The antibody covers a largely helical surface of the Lactococcus lactis protein YlaC (UPF0291 family), where exposed hydrophobic side chains lie among arginines and lysines.

The target is: MAITNEQVERINELARKKKAEGLSEAELEEQALLRRAYLDSVKANFRSQVETIKVIDEKTGEDVTPDKLKEIQRKNGMRD

The starting antibody Fv is: VH: QVQLQESGPGLVKPSETLSLTCTVSGFSISNYLLHWVRQAPGKGLEWLGVIADEGAAGYNTPFTSRLTISVDTSKNQFSLKLSSVTAADTAVYYCARFMIDDDHHWGQGTLVTVSS VL: EIVLTQSPDFQSVTPKEKVTITCRASQSVSSNLHWYQQKPDQSPKLLIKHASTLQSGIPSRFSGSGSGTDFTLTINSLEAEDAATYYCQQSIQMPYTFGQGTKLEIK

A model of the two together, with the target as the first chain:
Amino acid sequence: MAITNEQVERINELARKKKAEGLSEAELEEQALLRRAYLDSVKANFRSQVETIKVIDEKTGEDVTPDKLKEIQRKNGMRD
Amino acid sequence: QVQLQESGPGLVKPSETLSLTCTVSGFSISNYLLHWVRQAPGKGLEWLGVIADEGAAGYNTPFTSRLTISVDTSKNQFSLKLSSVTAADTAVYYCARFMIDDDHHWGQGTLVTVSS
Amino acid sequence: EIVLTQSPDFQSVTPKEKVTITCRASQSVSSNLHWYQQKPDQSPKLLIKHASTLQSGIPSRFSGSGSGTDFTLTINSLEAEDAATYYCQQSIQMPYTFGQGTKLEIK
């Protein structure tokens, strides 16, 4: 699930090669898959951040968690 | 050619919401990470957050309660809303495109002043 | 969060001398460390990406080195136009972070 250091190094290698000489069709497909895997790993980190966050107004004690976060949390069973 | 341009009000009153839009051109915003970064006068750069495809957004920890980043793909725009602002939120706000293998692209920045 | 600590915070430098700026990361960032130059009233300008890759249009007197936690930006023969603030930035994990900046001035 988490992208590895080796995959990060490969992504960077492909970017340098593309700039210097271009990529083969197989390498373009590899680049697209690795970029997608990286993006998905980043989005998974976003979901971990939002799944348990509850924002409480210190003055009123009111749950003021943004509605987008509440919806995500309900969808994932982390909020009633 | 890749370009990013910030727009929005330059003056915001305390306790109100700061709202900015970044208009992009030269690329489709799908499959990219799009960022907001700010810089208070005389201070360093502070990363605020990022948005990815399908509206998935991540925020720097101090801003998780006040910051919303959103995208409108049909307009090639992404936006920032920062609620409950104070003078400490006075800064130049930049939008930017960068990912681990991308060339980095920044907008020219827009100053937002929080003042009565 | 990954803290990036630059050294020095400020340096006054004679033209044509060699300048070295360091960036230390609180944990490994592999080679995902980038260097920016920023002049007053301008957006940051990328100089070096991925520790050592010099960007198009950047003079060859700029170079970068390092991996893991210890990184260096070098200006081999300083010119007057290089007076600016320099930042390192990591992109390996969120929150993405910047060093506090190094301001270079000309003597």

Residues are numbered sequentially along each chain. All structures and binding changes described here come from computation rather than measurement. Each mutant is compared with the parent, meaning the best design so far, and its substitutions are kept only if it ranks higher.

Heavy-chain E54 forms a salt bridge with target K43, G55 has no steady contact, and M99 rests against target R35 and Y38. Light-chain M94 covers target V42 and F46. What happens with heavy-chain E54D/G55V/M99W plus light-chain M94Y?

Prediction: Computed binding goes down sharply. No reliable complex emerges, so crowding by the larger side chains is only a guess.

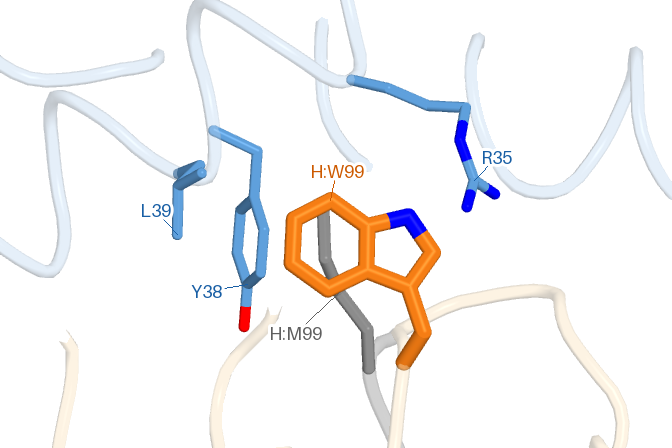
Heavy-chain M99W, with the old side chain gray, the new one orange, and target R35, Y38 and L39 blue. Each close-up shows one of several predicted models, with close polar atoms joined by dashes; the discussion ignores those that don't recur across predictions.

Heavy-chain A56 touches target K43 and F46, while I100, beside M99, meets target V8, I11 and Y38. Light-chain Q55 grazes target K19. How does heavy-chain A56L/M99E/I100L with light-chain Q55A fare?

Prediction: It ranks far lower and cannot be placed with confidence. Putting a charge where methionine packs may contribute.

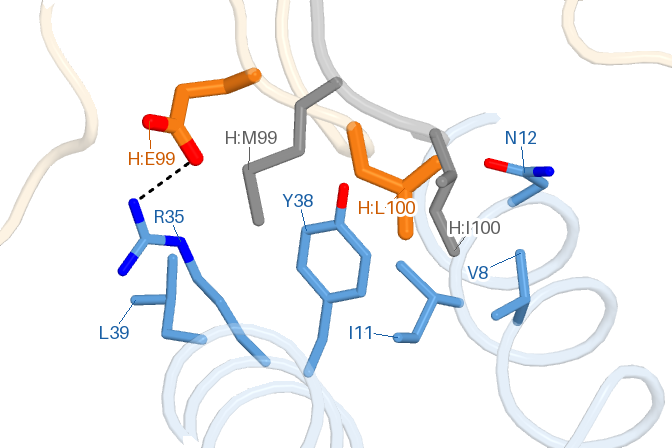
Heavy-chain M99E/I100L beside target V8, I11, R35 and Y38.

Heavy-chain D101 lies against target I11 and pairs with target R35. What if it changes together with A56, in heavy-chain A56Y/D101Q?

Prediction: The mutant underperforms in silico. Y56 trades target F46 for a hydrogen bond to R47. Q101 keeps its packing but loses the salt bridge, and heavy-chain E54 loses its own. The missing charge pairs may outweigh the new contacts.

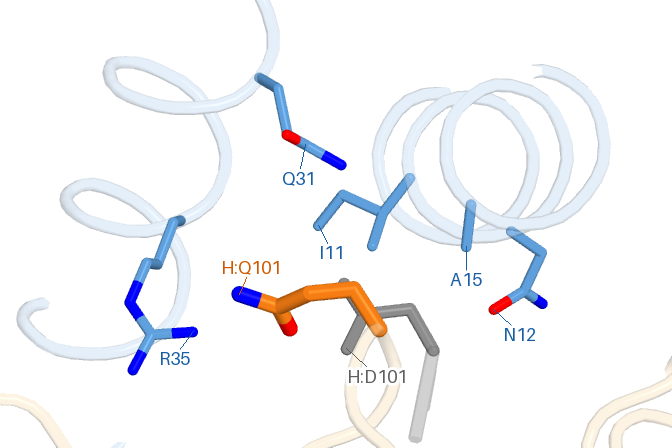
Heavy-chain D101Q with target I11, Q31 and R35.

Light-chain S30 only brushes target E9. What does S30L do?

Prediction: Computed binding goes up, and this becomes the parent. Leucine settles against target N5 and V8, probably burying surface that serine is too small to cover. Light-chain S31 also gains a hydrogen bond to target R16.

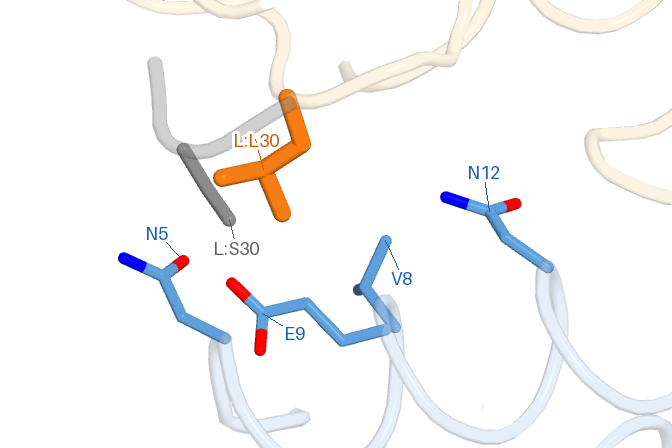
Light-chain S30L near target N5, V8 and E9.

Heavy-chain Y59 makes a backbone hydrogen bond to target Q49, and light-chain N32 hydrogen-bonds to target N12. What follows from heavy-chain Y59T with light-chain N32H?

Prediction: The mutant ranks far lower. Both bonds disappear and the antibody shifts, leaving H32 skimming target I3 and V8. The ring may fit poorly beside N12, though either substitution could be responsible.

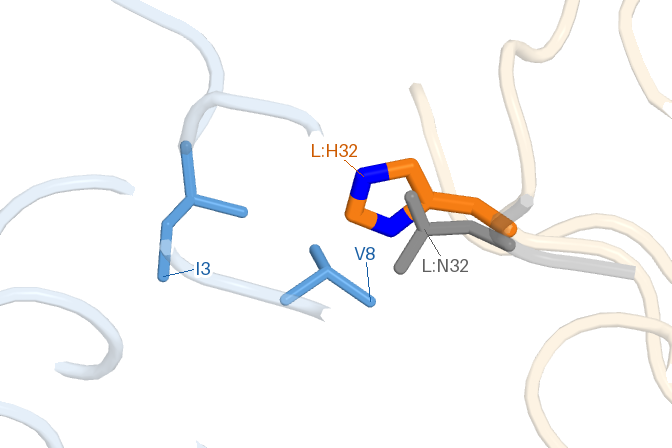
Light-chain N32H near target I3 and V8, with the old binder laid onto the new pose.

Heavy-chain D53 pairs with target R36 and K43, and I100 contacts target I11 and Y38. Light-chain N32 and Y96 hydrogen-bond to target N12 and Y38, respectively. Where does heavy-chain D53S/I100E with light-chain N32S/Y96R rank?

Prediction: Lower than the parent. Both light-chain positions keep their hydrogen bonds, but S53 loses the salt bridges and E100 leaves I11. This suggests the cost lies with the heavy-chain pair.

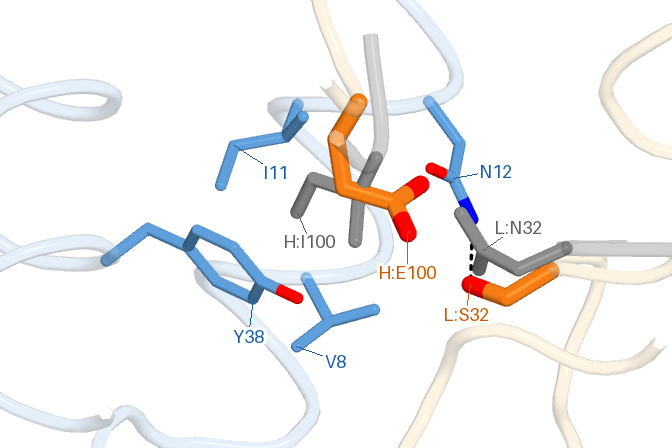
Heavy-chain I100E and light-chain N32S with target I11, N12 and Y38.

Heavy-chain A57 has only marginal contact with target F46. How does the longer side chain of A57M do?

Prediction: Computed binding goes down. Methionine scarcely reaches target F46 and V50, while heavy-chain bonds to target R36 and Q49 are lost, perhaps because the loop adjusts.

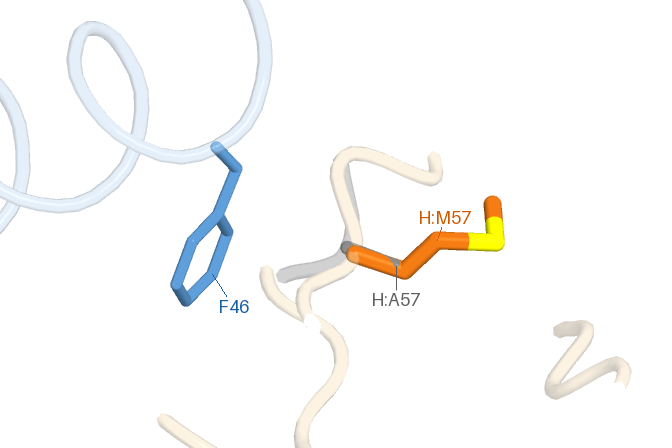
Heavy-chain A57M beside target F46.

Heavy-chain A56 sits on target K43 and F46, G58 grazes F46 and Q49, and I100 meets I11 and Y38. Light-chain I92 touches target V8 and makes a backbone hydrogen bond to Y38. What about heavy-chain A56S/G58K/I100P with light-chain I92L?

Prediction: It ranks slightly higher, and all four carry forward. K58 hydrogen-bonds to target N45 and lies along F46, S56 retains F46, and P100 keeps both partners. L92 merely brushes target N5, and heavy-chain E54 moves its salt bridge from target K43 to R47. Lysine's reach may help, but its effect is not isolated.

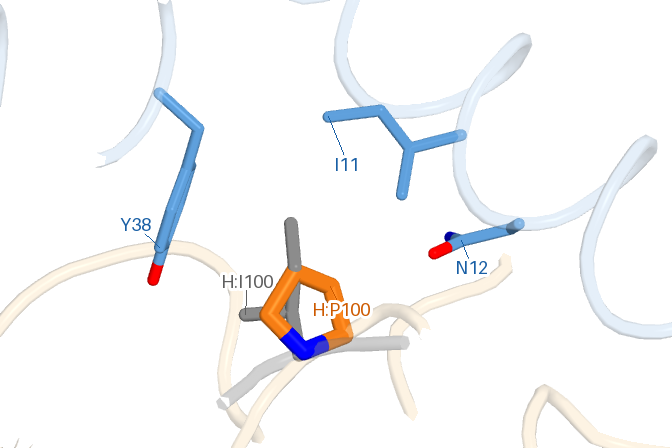
Heavy-chain I100P with target I11, N12 and Y38.

Light-chain N32 and Q55 now hydrogen-bond to target N12 and K19, respectively. What comes of N32S/Q55E?

Prediction: The pair slightly outperforms the parent in silico and is kept. Serine preserves the N12 bond, while glutamate forms a salt bridge with K19, a plausible source of the gain.

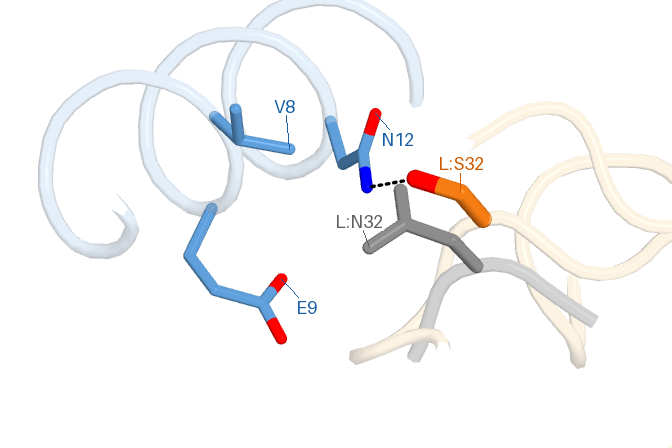
Light-chain N32S near target V8, E9 and N12.

Light-chain T53 leans on target K19. What does removing a methyl group through T53S do?

Prediction: Computed binding goes up, giving a new parent. Serine lies against target R16 instead. The smaller residue may let the loop sit more comfortably, though the contacts offer little explanation.

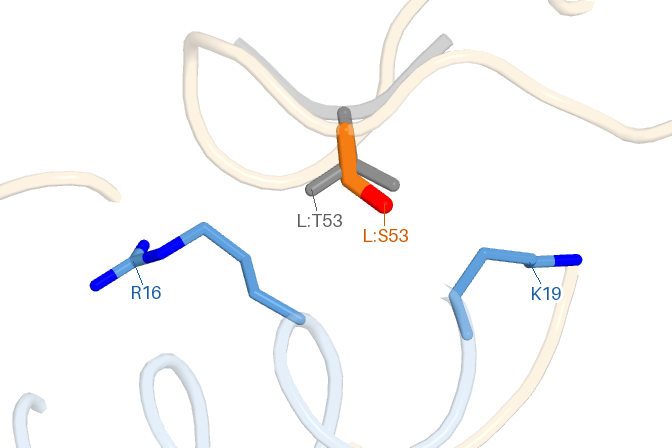
Light-chain T53S with target R16 and K19.

Heavy-chain P100 contacts target I11 and Y38, and light-chain S52 just reaches target R16. How does heavy-chain P100I with light-chain S52T compare?

Prediction: It ranks lower. Both positions keep the same partners, so the cause is unclear, although the salt bridge from heavy-chain E54 to target R47 is lost.

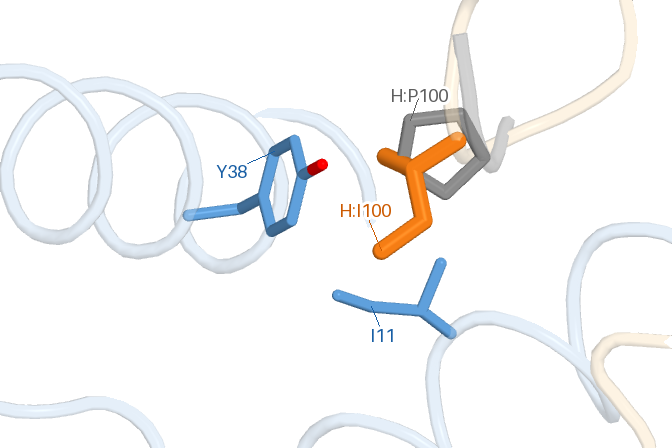
Heavy-chain P100I beside target I11 and Y38.

Light-chain S53 rests on target R16. What happens when S53Y puts a ring there?

Prediction: The mutant underperforms in silico. Tyrosine touches target R16, K19 and A20 and bonds to the K19 backbone, but light-chain E55 loses its salt bridge to K19. The added contact seems to displace a more useful one.

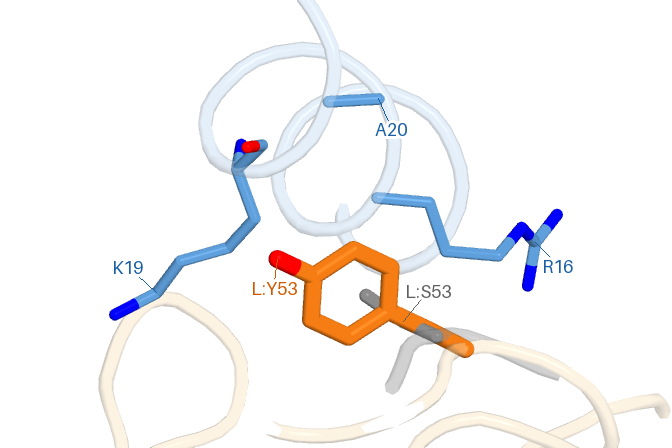
Light-chain S53Y with target R16, K19 and A20.

Heavy-chain A52 touches target K43, and M99 now meets target R35 and L39. Light-chain S31 hydrogen-bonds to target E9, N12 and R16, the last also touched by S53. What results from heavy-chain A52Y/M99K with light-chain S31Y/S53Y?

Prediction: Computed binding falls steeply, with no dependable structure. Lysine near R35 and a bulky ring in serine's polar network are both suspects.

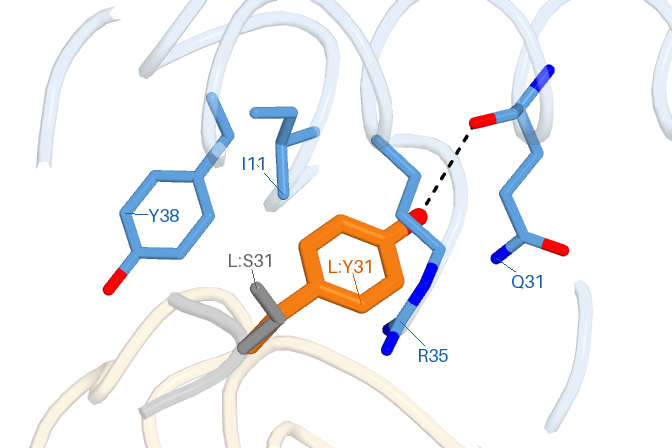
Light-chain S31Y with target I11, Q31, R35 and Y38, the old binder laid onto the new pose.

Heavy-chain N31 makes a backbone hydrogen bond to target R35, K58 engages target N45 and F46, and M99 covers R35 and L39. Light-chain L30 spans target N5, V8 and E9. How does heavy-chain N31V/K58M/M99D with light-chain L30K rank?

Prediction: Far lower, and its placement is uncertain. Two hydrophobic packing residues become charged, and burying those charges is probably costly.

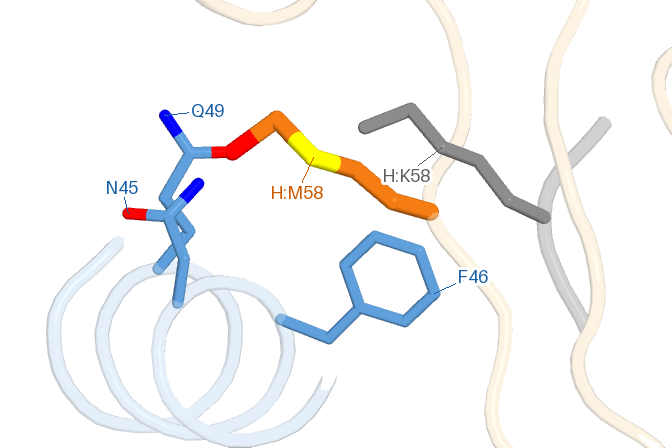
Heavy-chain K58M near target N45, F46 and Q49.

Light-chain S32 hydrogen-bonds to target N12. What is the effect of S32Y alone?

Prediction: It underperforms by a wide margin in silico. Tyrosine reaches target V8 and the N5 backbone but gives up N12, and light-chain L30 loses V8. As with histidine, a ring seems too large to keep the N12 bond.

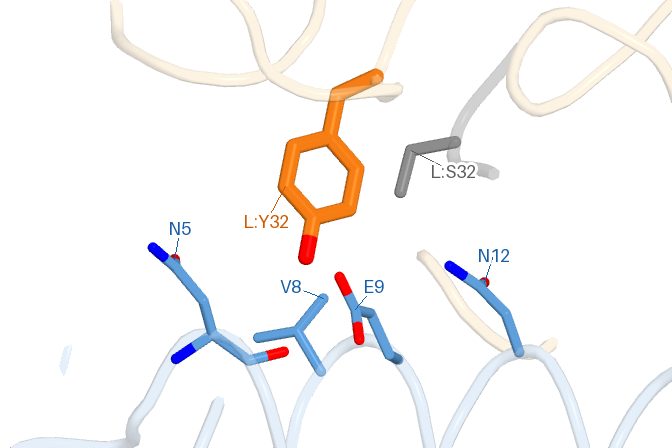
Light-chain S32Y with target N5, V8 and N12.

Light-chain S56 sits at the fringe of target K19. What does S56E bring?

Prediction: Computed binding is about unchanged, so the parent stays. Glutamate forms no salt bridge and probably remains too peripheral to matter.

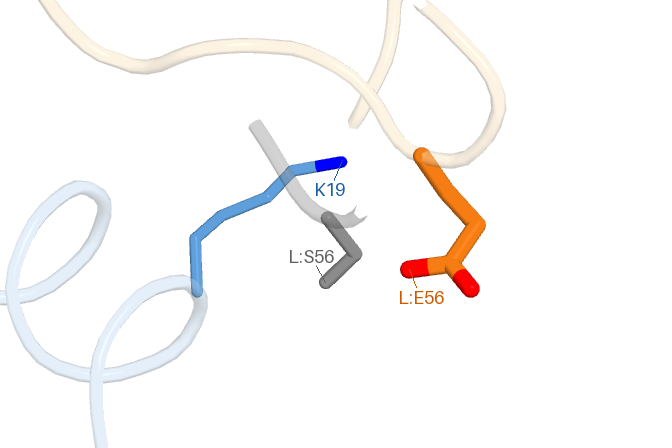
Light-chain S56E beside target K19.

Heavy-chain A52 contacts target K43, K58 engages N45 and F46, and D101 touches Q31 and pairs with R35. Light-chain L54 grazes target K19. What about heavy-chain A52Y/K58Y/D101Q with light-chain L54S?

Prediction: The mutant ranks far lower. Both tyrosines find packing around target F46, but the N45 hydrogen bond and R35 salt bridge vanish, as does the pairing of heavy-chain D53 with target K43. Aromatic contact apparently cannot make up for these losses.

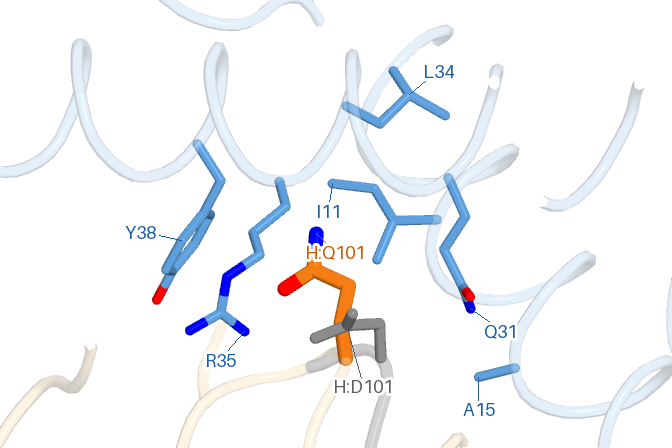
Heavy-chain D101Q with target I11, Q31, R35 and Y38.

The best design carries heavy-chain A56S/G58K/I100P and light-chain S30L/N32S/T53S/Q55E/I92L. It ranks far higher than the start, with a moderately confident predicted interface.

Its sequence is: VH: QVQLQESGPGLVKPSETLSLTCTVSGFSISNYLLHWVRQAPGKGLEWLGVIADEGSAKYNTPFTSRLTISVDTSKNQFSLKLSSVTAADTAVYYCARFMPDDDHHWGQGTLVTVSS VL: EIVLTQSPDFQSVTPKEKVTITCRASQSVLSSLHWYQQKPDQSPKLLIKHASSLESGIPSRFSGSGSGTDFTLTINSLEAEDAATYYCQQSLQMPYTFGQGTKLEIK

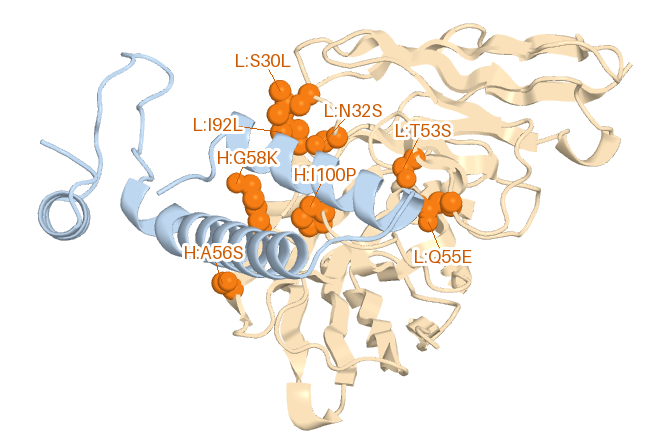
The final complex, with the target pale blue, the binder pale orange and the substituted side chains as orange spheres.

The predictions favor hydrophobic packing of moderate size: light-chain L30 on target V8, heavy-chain P100 on I11 and Y38, and heavy-chain M99 on R35 and L39. Around this, they favor acids facing the target's basic residues, with heavy-chain D101 at R35, D53 at K43 and E54 at R47, and light-chain E55 at K19. Small polar side chains suit light-chain positions 31, 32 and 53 along target N12 and R16, while heavy-chain K58 reaches target N45. Only light-chain S30L and T53S show gains in isolation.

The predictions argue against rings at light-chain positions 32 and 53. They also disfavor replacing heavy-chain M99 or neutralizing heavy-chain D53 or D101, although that evidence comes entirely from combined substitutions.